Researcher: A lone tyrosine stands among the charged and polar side chains of this mostly helical site, on a SAM domain-containing protein from Percomorphaceae fish.

The target sequence is EAHQENAKSVQTEASEQSPKNWDESEVSTWLKSIGVKKQYIEKLYEEEVDGQILLALNEDFLKTKICMKAGPALLIIQKRDELLNSLEKPLEKKNMHATVCGHHDSLR

The starting binder, a nanobody, is DVQLQASGGGSVQAGGSLRLSCVASQNIEDLLAMGWYRQVPGSQRERVALIHGERIRYAGSVEGRFTISRDNAKNSIYLQMNNLKPEDSAVYYCRADDYRAYWGQGTQVTVSS

A model of the two together, with the target as the first chain:
């Protein structure tokens, strides 16, 4: 179902192949798409967080400089890391990564 | 989805003025940002002016000459372009940001020496 075969192509293969090339506005729209409240998005825009800075953010910066609560801060970090991980893996449609005998050693 | 309709382009001699308008299909107070970009053939679109929340930012090349404004009652933004230079010749696009970027149709601005 689901349009999962190459649905990843919907994730901005053109100008946004890598978050490192995003400007501040592109970061803002991505933040809204993952559920960040507008007030935090506006503060991040005011601090000129572009894609390179997004990739360098840590939870402490978000909580201390943006005064963001821990939940939203962790969300941003988690979703950013998920985005970067999906860009590194050649996501063959539904390749379903048959894990080796159910062991998770393939994580490293 | 946000639909945007830009207008107001035209031809003018250097030093002249033009005013662009962009009407959105929904309440622009609900959007993250609206602004103007321009593109010369063979180049990428460049940001000209942007309203994001309460902040207005301009490209350095137009600062002091262009003014972006917003009229919430008309769901519109405007770009007043004064002291136009031949380098300002381009197709101008209105953009809105919400869950993603939305683009209007371009309007041509041509500034002749």
């Amino acid at each position: 179902e689901a349009h999962q075969e190459n649905a990843k192509s919907v994730q901005t293969e053109a100008s946004e192949q890598s978050p490192k090339n995003w400007d501040e506005s592109e970061v803002s729209t991505w933040l809204k798409s993952i559920g960040v409240k507008k007030q935090y998005i506006e503060k991040l825009y005011e601090e000129e967080v572009d894609g390179q800075i997004l990739l360098a953010l840590n939870e402490d910066f978000l909580k201390t400089k943006i005064c963001m609560k821990a939940g939203p801060a962790l969300l941003i970090i988690q979703k950013r890391d998920e985005l970067l991980n999906s860009l590194e893996k050649p996501l063959e449609k539904k390749n379903m990564h048959a894990t080796v005998c159910g062991h998770h050693d393939s994580l490293r | 989805d946000v639909q945007l309709q830009a207008s107001g382009g035209g031809s003018v001699q250097a030093g002249g003025s033009l005013r662009l308008s962009c009407v959105a299909s929904q309440n622009i107070e609900d959007l993250l940002a609206m602004g103007w970009y321009r593109q010369v053939p063979g180049s990428q679109r460049e940001r000209v002016a942007l309203i994001h929340g309460e902040r207005i930012r301009y490209a350095g090349s137009v600062e002091g000459r262009f003014t972006i404004s917003r009229d919430n009652a008309k769901n519109s933004i405007y770009l007043q372009m004064n002291n136009l230079k031949p380098e300002d010749s381009a197709v101008y696009y209105c953009r809105a940001d919400d869950y993603r970027a939305y683009w209007g149709q371009g309007t041509q601005v041509t500034v002749s020496s």

Modeller: The structures and their effects on binding are computed estimates, untested by experiment. Numbering runs sequentially along each chain, without an antibody scheme. Initially, the binder's CDR2 meets that tyrosine, Tyr45, while CDR1 and CDR3 flank the target's Lys32.

Researcher: Would arginine in place of the binder's Leu31, with lysine in place of Arg95, hurt its grip?

Modeller: Yes, predicted binding weakens sharply, with no reliable pose. Leu31 in CDR1 bonds through its backbone to target Lys38, which an arginine might repel. Arg95 in CDR3 only grazes target Ser25 and Glu26. The starting design remains the parent sequence.

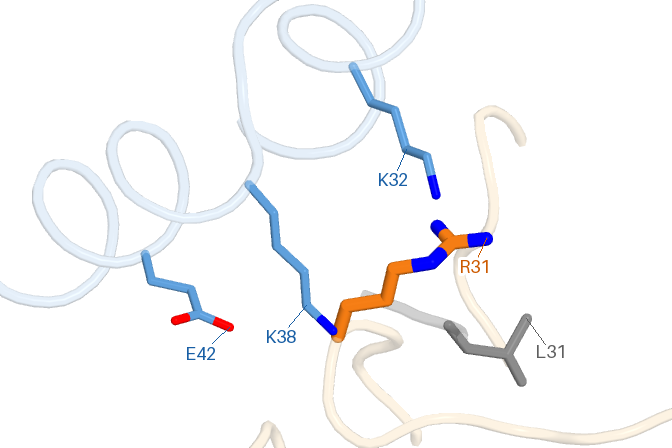
Arginine in place of Leu31 near Lys32, Lys38 and Glu42, with old side chains gray, new ones orange and target residues blue. Each close-up shows one of several predicted models, with close polar atoms joined by dashes; the text counts only contacts that most of the models share.

Researcher: Say whether isoleucine in place of both Leu50 and Ala101 helps or hurts.

Modeller: It is predicted to help, and this becomes the parent sequence. Position 50 in CDR2 still brushes target Ser25 and Tyr45, while Ile101 in CDR3 reaches target Thr29, which alanine does not. The binder shifts, Arg95 pairs with target Glu26, and Arg57 bonds to Tyr45's backbone. Either substitution could be responsible.

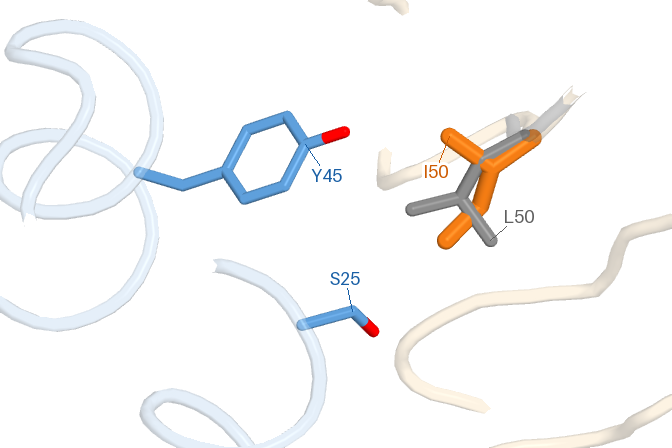
Isoleucine in place of Leu50, beside target Ser25 and Tyr45.

Researcher: How does leucine in place of Ala33, with phenylalanine in place of Tyr99, change affinity?

Modeller: It probably lowers it in the model, so neither stays. Position 33 still skims target Ser25, and position 99 still lies against target Lys32. The cost may come from a shifted pose, which gains backbone hydrogen bonds from CDR1 but breaks the salt bridges from Arg47 to target Glu24 and Arg95 to target Glu26.

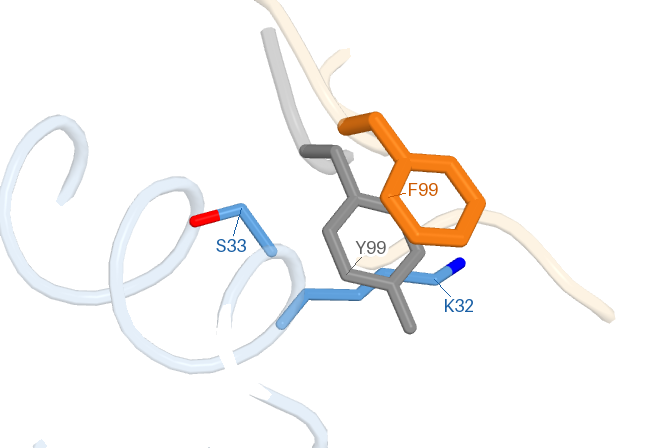
Phenylalanine in place of Tyr99, near target Lys32 and Ser33.

Researcher: Is binding better or worse with asparagine in place of Arg95 and serine in place of Asp97?

Modeller: Worse, by prediction, and the parent sequence stands. Short, neutral asparagine loses the salt bridge to target Glu26, and serine loses aspartate's hydrogen bond to target Ser25. Both CDR3 positions seem to need reach.

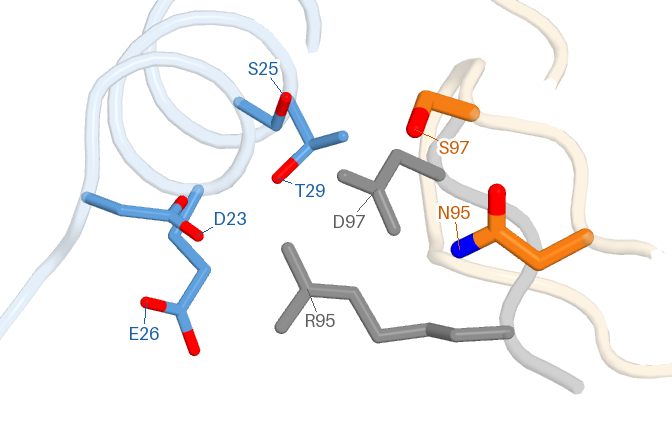
Asparagine in place of Arg95 and serine in place of Asp97, near target Ser25, Glu26 and Thr29.

Researcher: Does proline in place of Ile50, with threonine in place of Arg57, strengthen binding?

Modeller: No, computed binding stays about the same, and neither is kept. Both positions lose touch with the target, including Arg57's links to Glu24 and Tyr45. New hydrogen bonds from the CDR1 backbone to target Lys38 and from Arg95 to target Ser25 may compensate.

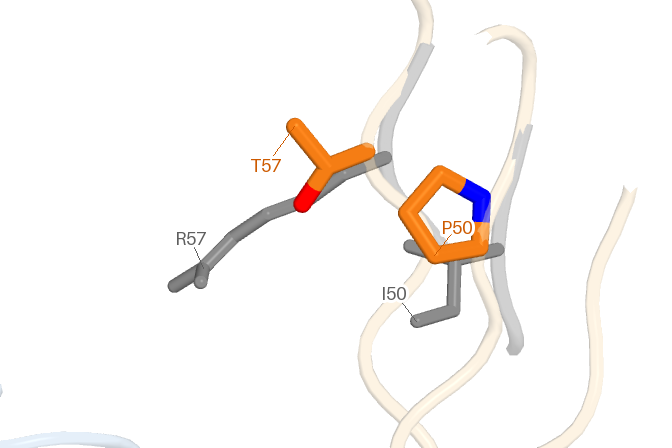
Threonine in place of Arg57 and proline in place of Ile50, with no target residue close enough to draw.

Researcher: Would tryptophan in place of Asp30 and methionine in place of Arg95 loosen the binder's hold?

Modeller: Yes, the predicted loss is large, and no dependable complex forms. Asp30 has only a glancing contact with target Lys32. Methionine is long but uncharged, so it cannot reproduce Arg95's salt bridge to target Glu26. Both are dropped.

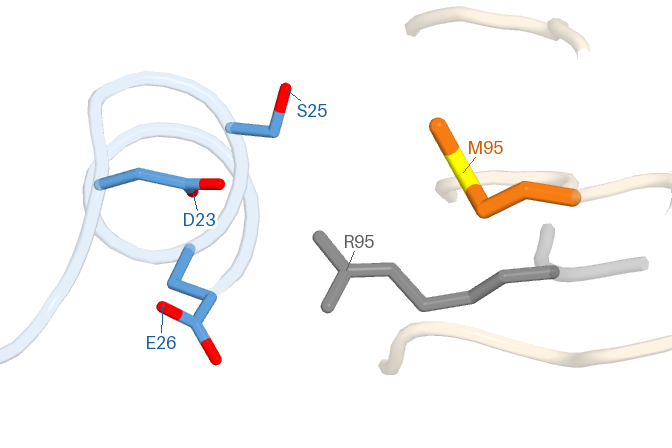
Methionine in place of Arg95, near target Asp23, Ser25 and Glu26.

Researcher: Tell me whether isoleucine in place of His52, with glutamine in place of Tyr99, helps or hurts.

Modeller: It hurts badly in the prediction, leaving the pose uncertain, so neither stays. His52 in CDR2 rests against target Ser25, Ser28 and Tyr45 and hydrogen-bonds to Ser28. Isoleucine has neither its flat ring nor its polar atoms. The ring against target Lys32 goes too, so the cause is unclear.

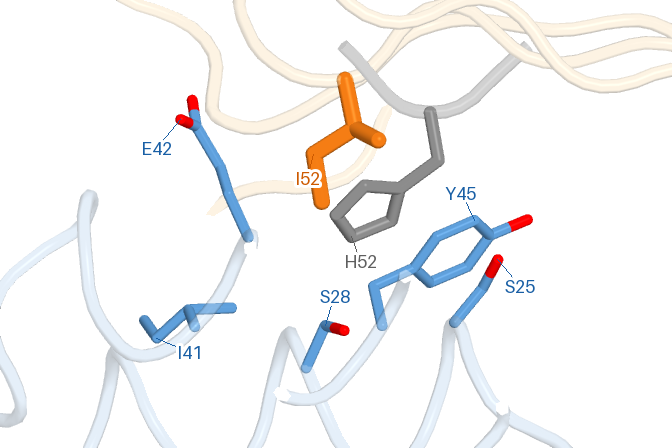
Isoleucine in place of His52, near target Ser25, Ser28 and Tyr45.

Researcher: What happens to affinity with tryptophan in place of Arg55 and arginine in place of both Asp98 and Tyr99?

Modeller: It is expected to plunge, with no credible pose, and the variant is discarded. It removes the partners in two salt bridges, Arg55 with target Glu46 and Asp98 with target Lys32. Two new arginines beside that lysine probably add repulsion.

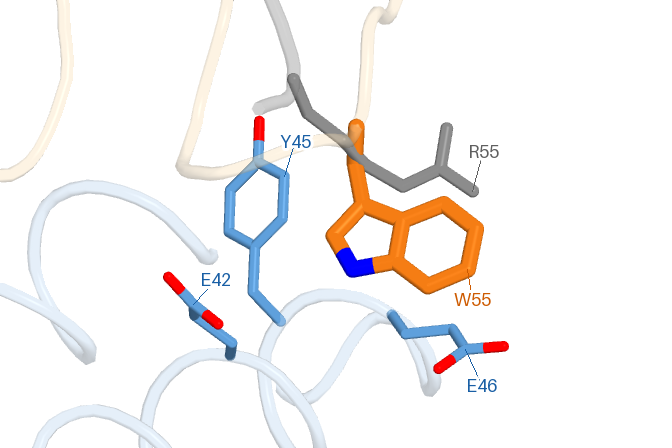
Tryptophan in place of Arg55, near target Glu42, Tyr45 and Glu46.

Researcher: Does binding improve or decline with asparagine in place of Leu32 and proline in place of Arg95?

Modeller: It declines steeply in the model, without a settled pose, so both go. The binder's Leu32 nestles against target Ser28 and Lys32, a fit polar asparagine may not match. Proline gives up the charge facing target Glu26 and could distort the base of CDR3.

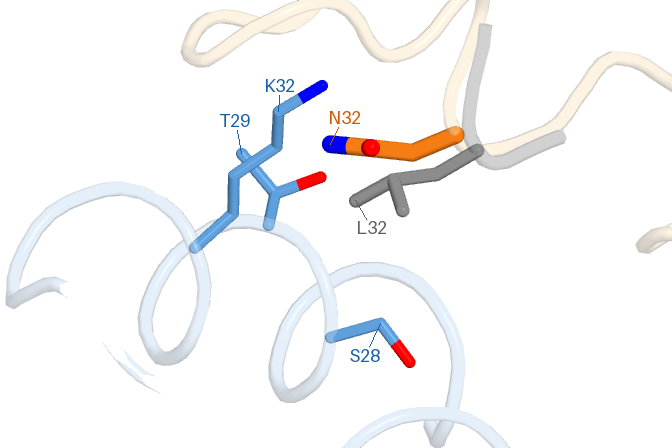
Asparagine in place of Leu32, near target Ser28, Thr29 and Lys32.

Researcher: Is binding stronger with threonine in place of Leu32, tyrosine in place of Arg57 and asparagine in place of Asp97?

Modeller: No, it is predicted to hold steady, and the parent sequence stays. Thr32 makes lighter contact, Tyr57 makes no lasting contact, and Arg55 loses target Glu46. Perhaps offsetting this, Asn97 hydrogen-bonds to target Thr29 and the Ser25 backbone, and framework Arg47 pairs with target Asp23.

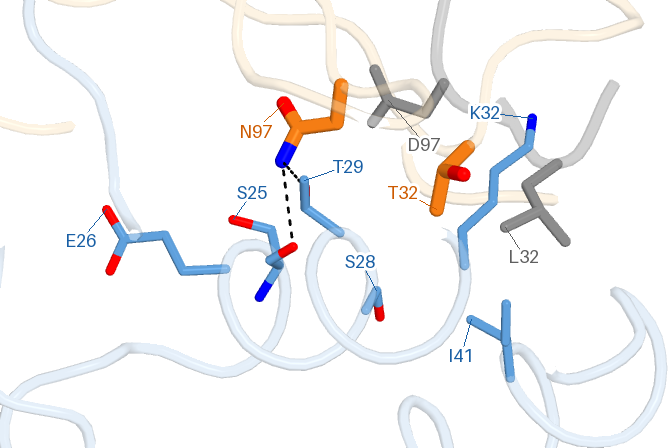
Threonine in place of Leu32 and asparagine in place of Asp97, near target Ser25, Ser28, Thr29 and Lys32.

Researcher: Would phenylalanine in place of His52 and threonine in place of Tyr99 weaken the grip?

Modeller: No, the modelled grip improves, making this the parent sequence. Phe52 gives up the hydrogen bond but packs against target Ser28, Glu42 and Tyr45, while Thr99 touches target Ser33 as well as Lys32. Both salt bridges to target Glu24 go, and CDR1 gains backbone bonds. A nonpolar ring plausibly suits Tyr45, though the two substitutions cannot be separated.

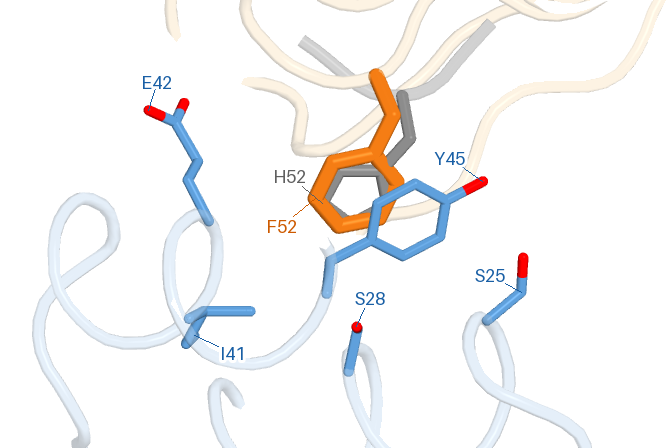
Phenylalanine in place of His52, near target Ser28, Glu42 and Tyr45.

Researcher: Say whether serine in place of Gly53, with lysine in place of Arg100, hurts or helps.

Modeller: It hurts predicted binding, so the variant is set aside. Ser53 in CDR2 adds a hydrogen bond to target Glu42, and Lys100 grazes target Thr29 as arginine does. The pose moves, however, parting Glu29 from target Lys38 and Leu32 from target Thr29, which may outweigh the gain.

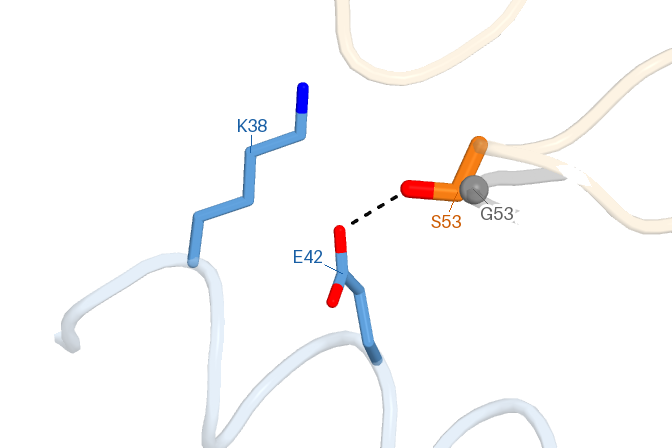
Serine in place of Gly53, near target Lys38 and Glu42.

Researcher: How does affinity respond to aspartate in place of Leu32, tyrosine in place of Asp98 and phenylalanine in place of Ile101?

Modeller: Computed affinity drops a long way, with no trustworthy pose, and none is kept. Aspartate puts a charge where leucine packs against target Ile41 and its neighbours, and tyrosine cannot form the salt bridge to target Lys32. Ile101 has little contact to lose.

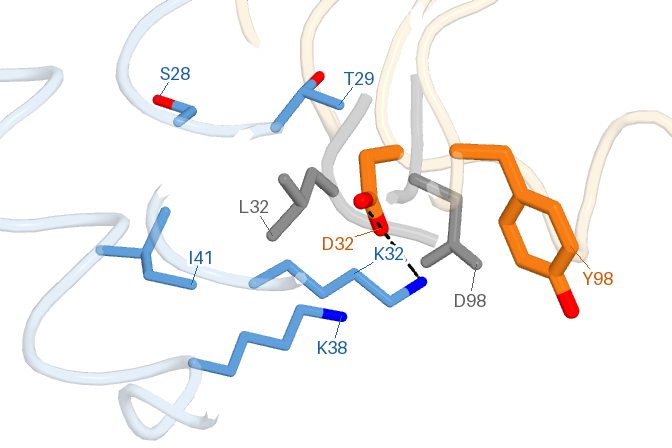
Aspartate in place of Leu32 and tyrosine in place of Asp98, near target Thr29, Lys32 and Ile41.

Researcher: Is binding worse or better with serine in place of Gly53, glutamine in place of Asp97 and lysine in place of Arg100?

Modeller: Better, the prediction says, and this becomes the parent sequence. The other two substitutions fare worse without glutamine, so it makes the difference here. Where aspartate only brushes the target, the longer amide hydrogen-bonds to Thr29 and to Ser25's side chain and backbone. Ser53 bonds to target Glu42, and Arg47 and Arg57 regain target Glu24, although CDR1 loses backbone bonds.

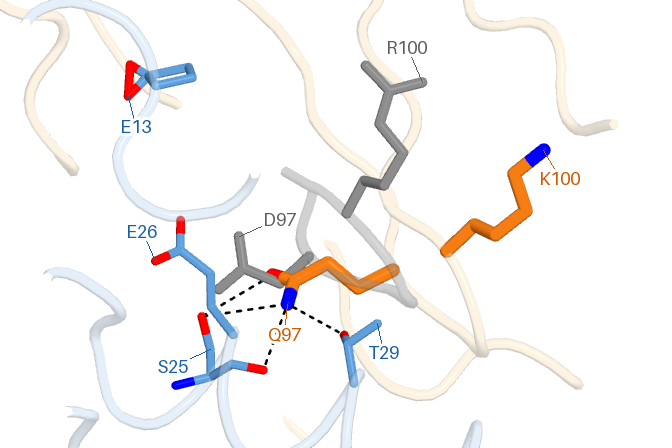
Glutamine in place of Asp97 and lysine in place of Arg100, near target Ser25, Glu26 and Thr29.

Researcher: Does arginine in place of Ser53, with lysine in place of Arg57 and glutamine in place of Asp98, tighten binding?

Modeller: No, modelled binding gets much weaker and the pose is unresolved, so all are dropped. Ser53's bond to target Glu42 and Arg57's links to target Glu24 and Tyr45 are at stake. Since earlier variants tolerate losing Arg57, crowding at 53 or losing Asp98's charge opposite target Lys32 seems likelier.

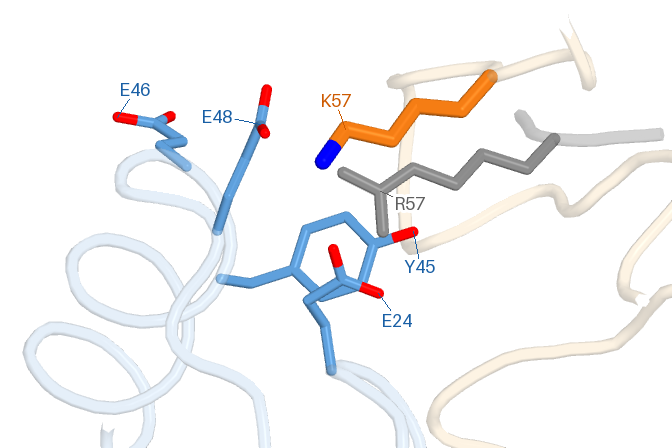
Lysine in place of Arg57, near target Glu24, Tyr45 and Glu46.

Researcher: Would lysine in place of both Arg55 and Gln97, with arginine in place of Asp98, hurt the grip?

Modeller: Yes, severely by prediction, with no convincing pose, and the parent sequence stands. Lys55 keeps the charge facing target Glu46, but Lys97 cannot both donate and accept hydrogen bonds as glutamine can, and Arg98 probably repels target Lys32.

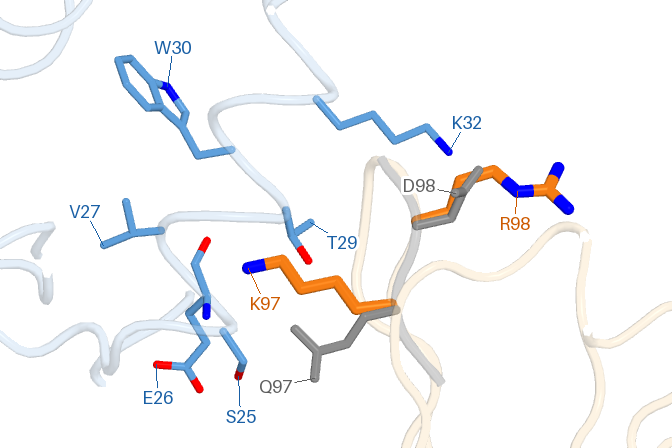
Lysine in place of Gln97 and arginine in place of Asp98, near target Ser25, Thr29 and Lys32.

Researcher: Does threonine in place of Ile50, with asparagine in place of Asp98, help or hurt?

Modeller: It is expected to hurt greatly, and neither stays. Thr50 still skims target Tyr45. Asparagine, similar in shape to aspartate but neutral, loses the salt bridge to target Lys32, and the shifted binder also loses those from Arg47 and Arg95. Asp98's charge may anchor the pose.

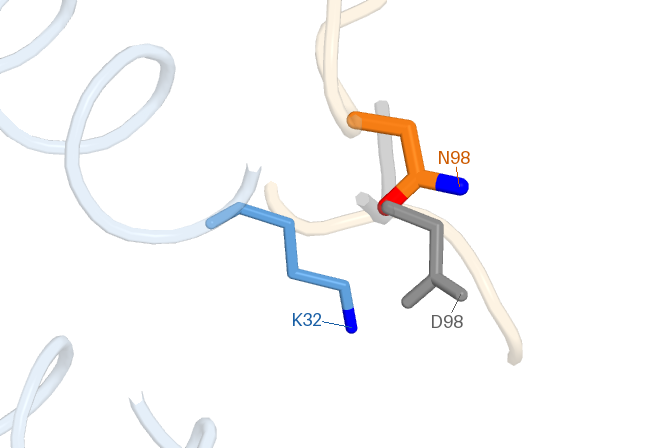
Asparagine in place of Asp98, beside target Lys32.

Researcher: How does tyrosine in place of Leu32, with glutamine in place of Arg57, change affinity?

Modeller: It probably lowers it drastically, as the model finds no firm pose, so both go. Glutamine cannot form Arg57's salt bridge to target Glu24, but that loss is tolerated earlier. Tyrosine may be too bulky where leucine sits against target Ser28.

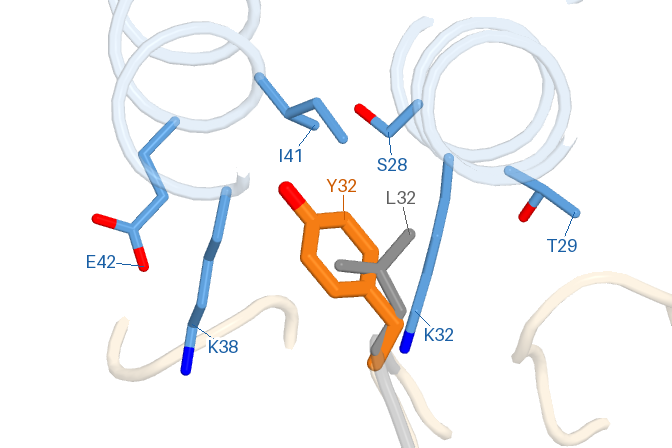
Tyrosine in place of Leu32, near target Ser28, Lys32 and Ile41.

Researcher: Is binding better or worse with histidine in place of Leu32 and glutamine in place of Asp98?

Modeller: Far worse in the prediction, with no clear pose, and neither is adopted. Histidine brings a polar ring to leucine's spot against target Ser28, and glutamine removes the charge paired with target Lys32. Either could explain it.

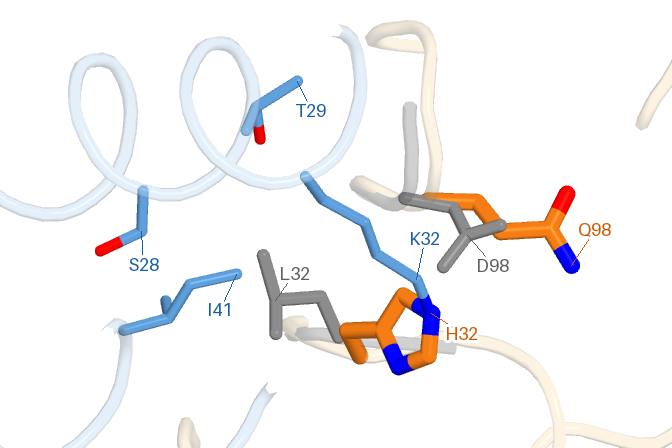
Histidine in place of Leu32 and glutamine in place of Asp98, near target Ser28, Thr29 and Lys32.

Researcher: Which design comes out best overall?

Modeller: The one carrying Ile50, Phe52, Ser53, Gln97, Thr99, Lys100 and Ile101, with a confidently modelled interface and far better predicted binding than the start.

Its sequence is DVQLQASGGGSVQAGGSLRLSCVASQNIEDLLAMGWYRQVPGSQRERVAIIFSERIRYAGSVEGRFTISRDNAKNSIYLQMNNLKPEDSAVYYCRAQDTKIYWGQGTQVTVSS

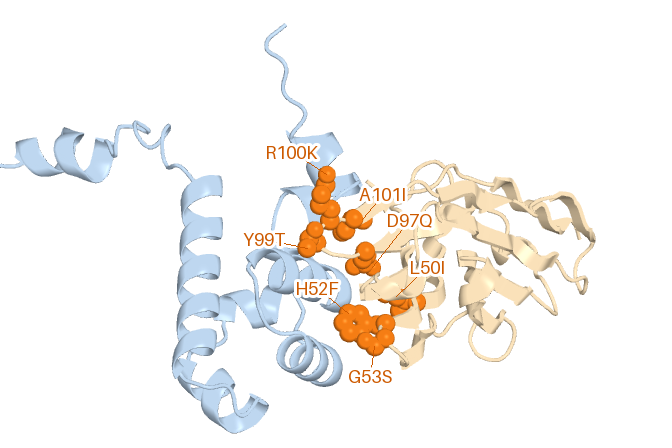
The final complex, with the target pale blue, the binder pale orange and side chains that differ from the start as orange spheres.

Researcher: What does this target want from a binder?

Modeller: The predictions favor matched charges: Asp98 against target Lys32 and Arg95 against target Glu26. Every variant replacing either fares worse, though always alongside other substitutions. Arg47, Arg55 and Arg57 meet the target's Asp23, Glu24 and Glu46, but their salt bridges appear more expendable.

They also favor a long, neutral amide at 97 for target Ser25 and Thr29, and phenylalanine at 52 against target Tyr45, together with threonine at 99. Serine at 53 reaches target Glu42 but belongs to an improvement only alongside Gln97. Position 32 seems best left as leucine, with threonine tolerated. The changes to avoid are rings or charge at 32, loss of charge at 95 or 98, and positive side chains facing the target's Lys32.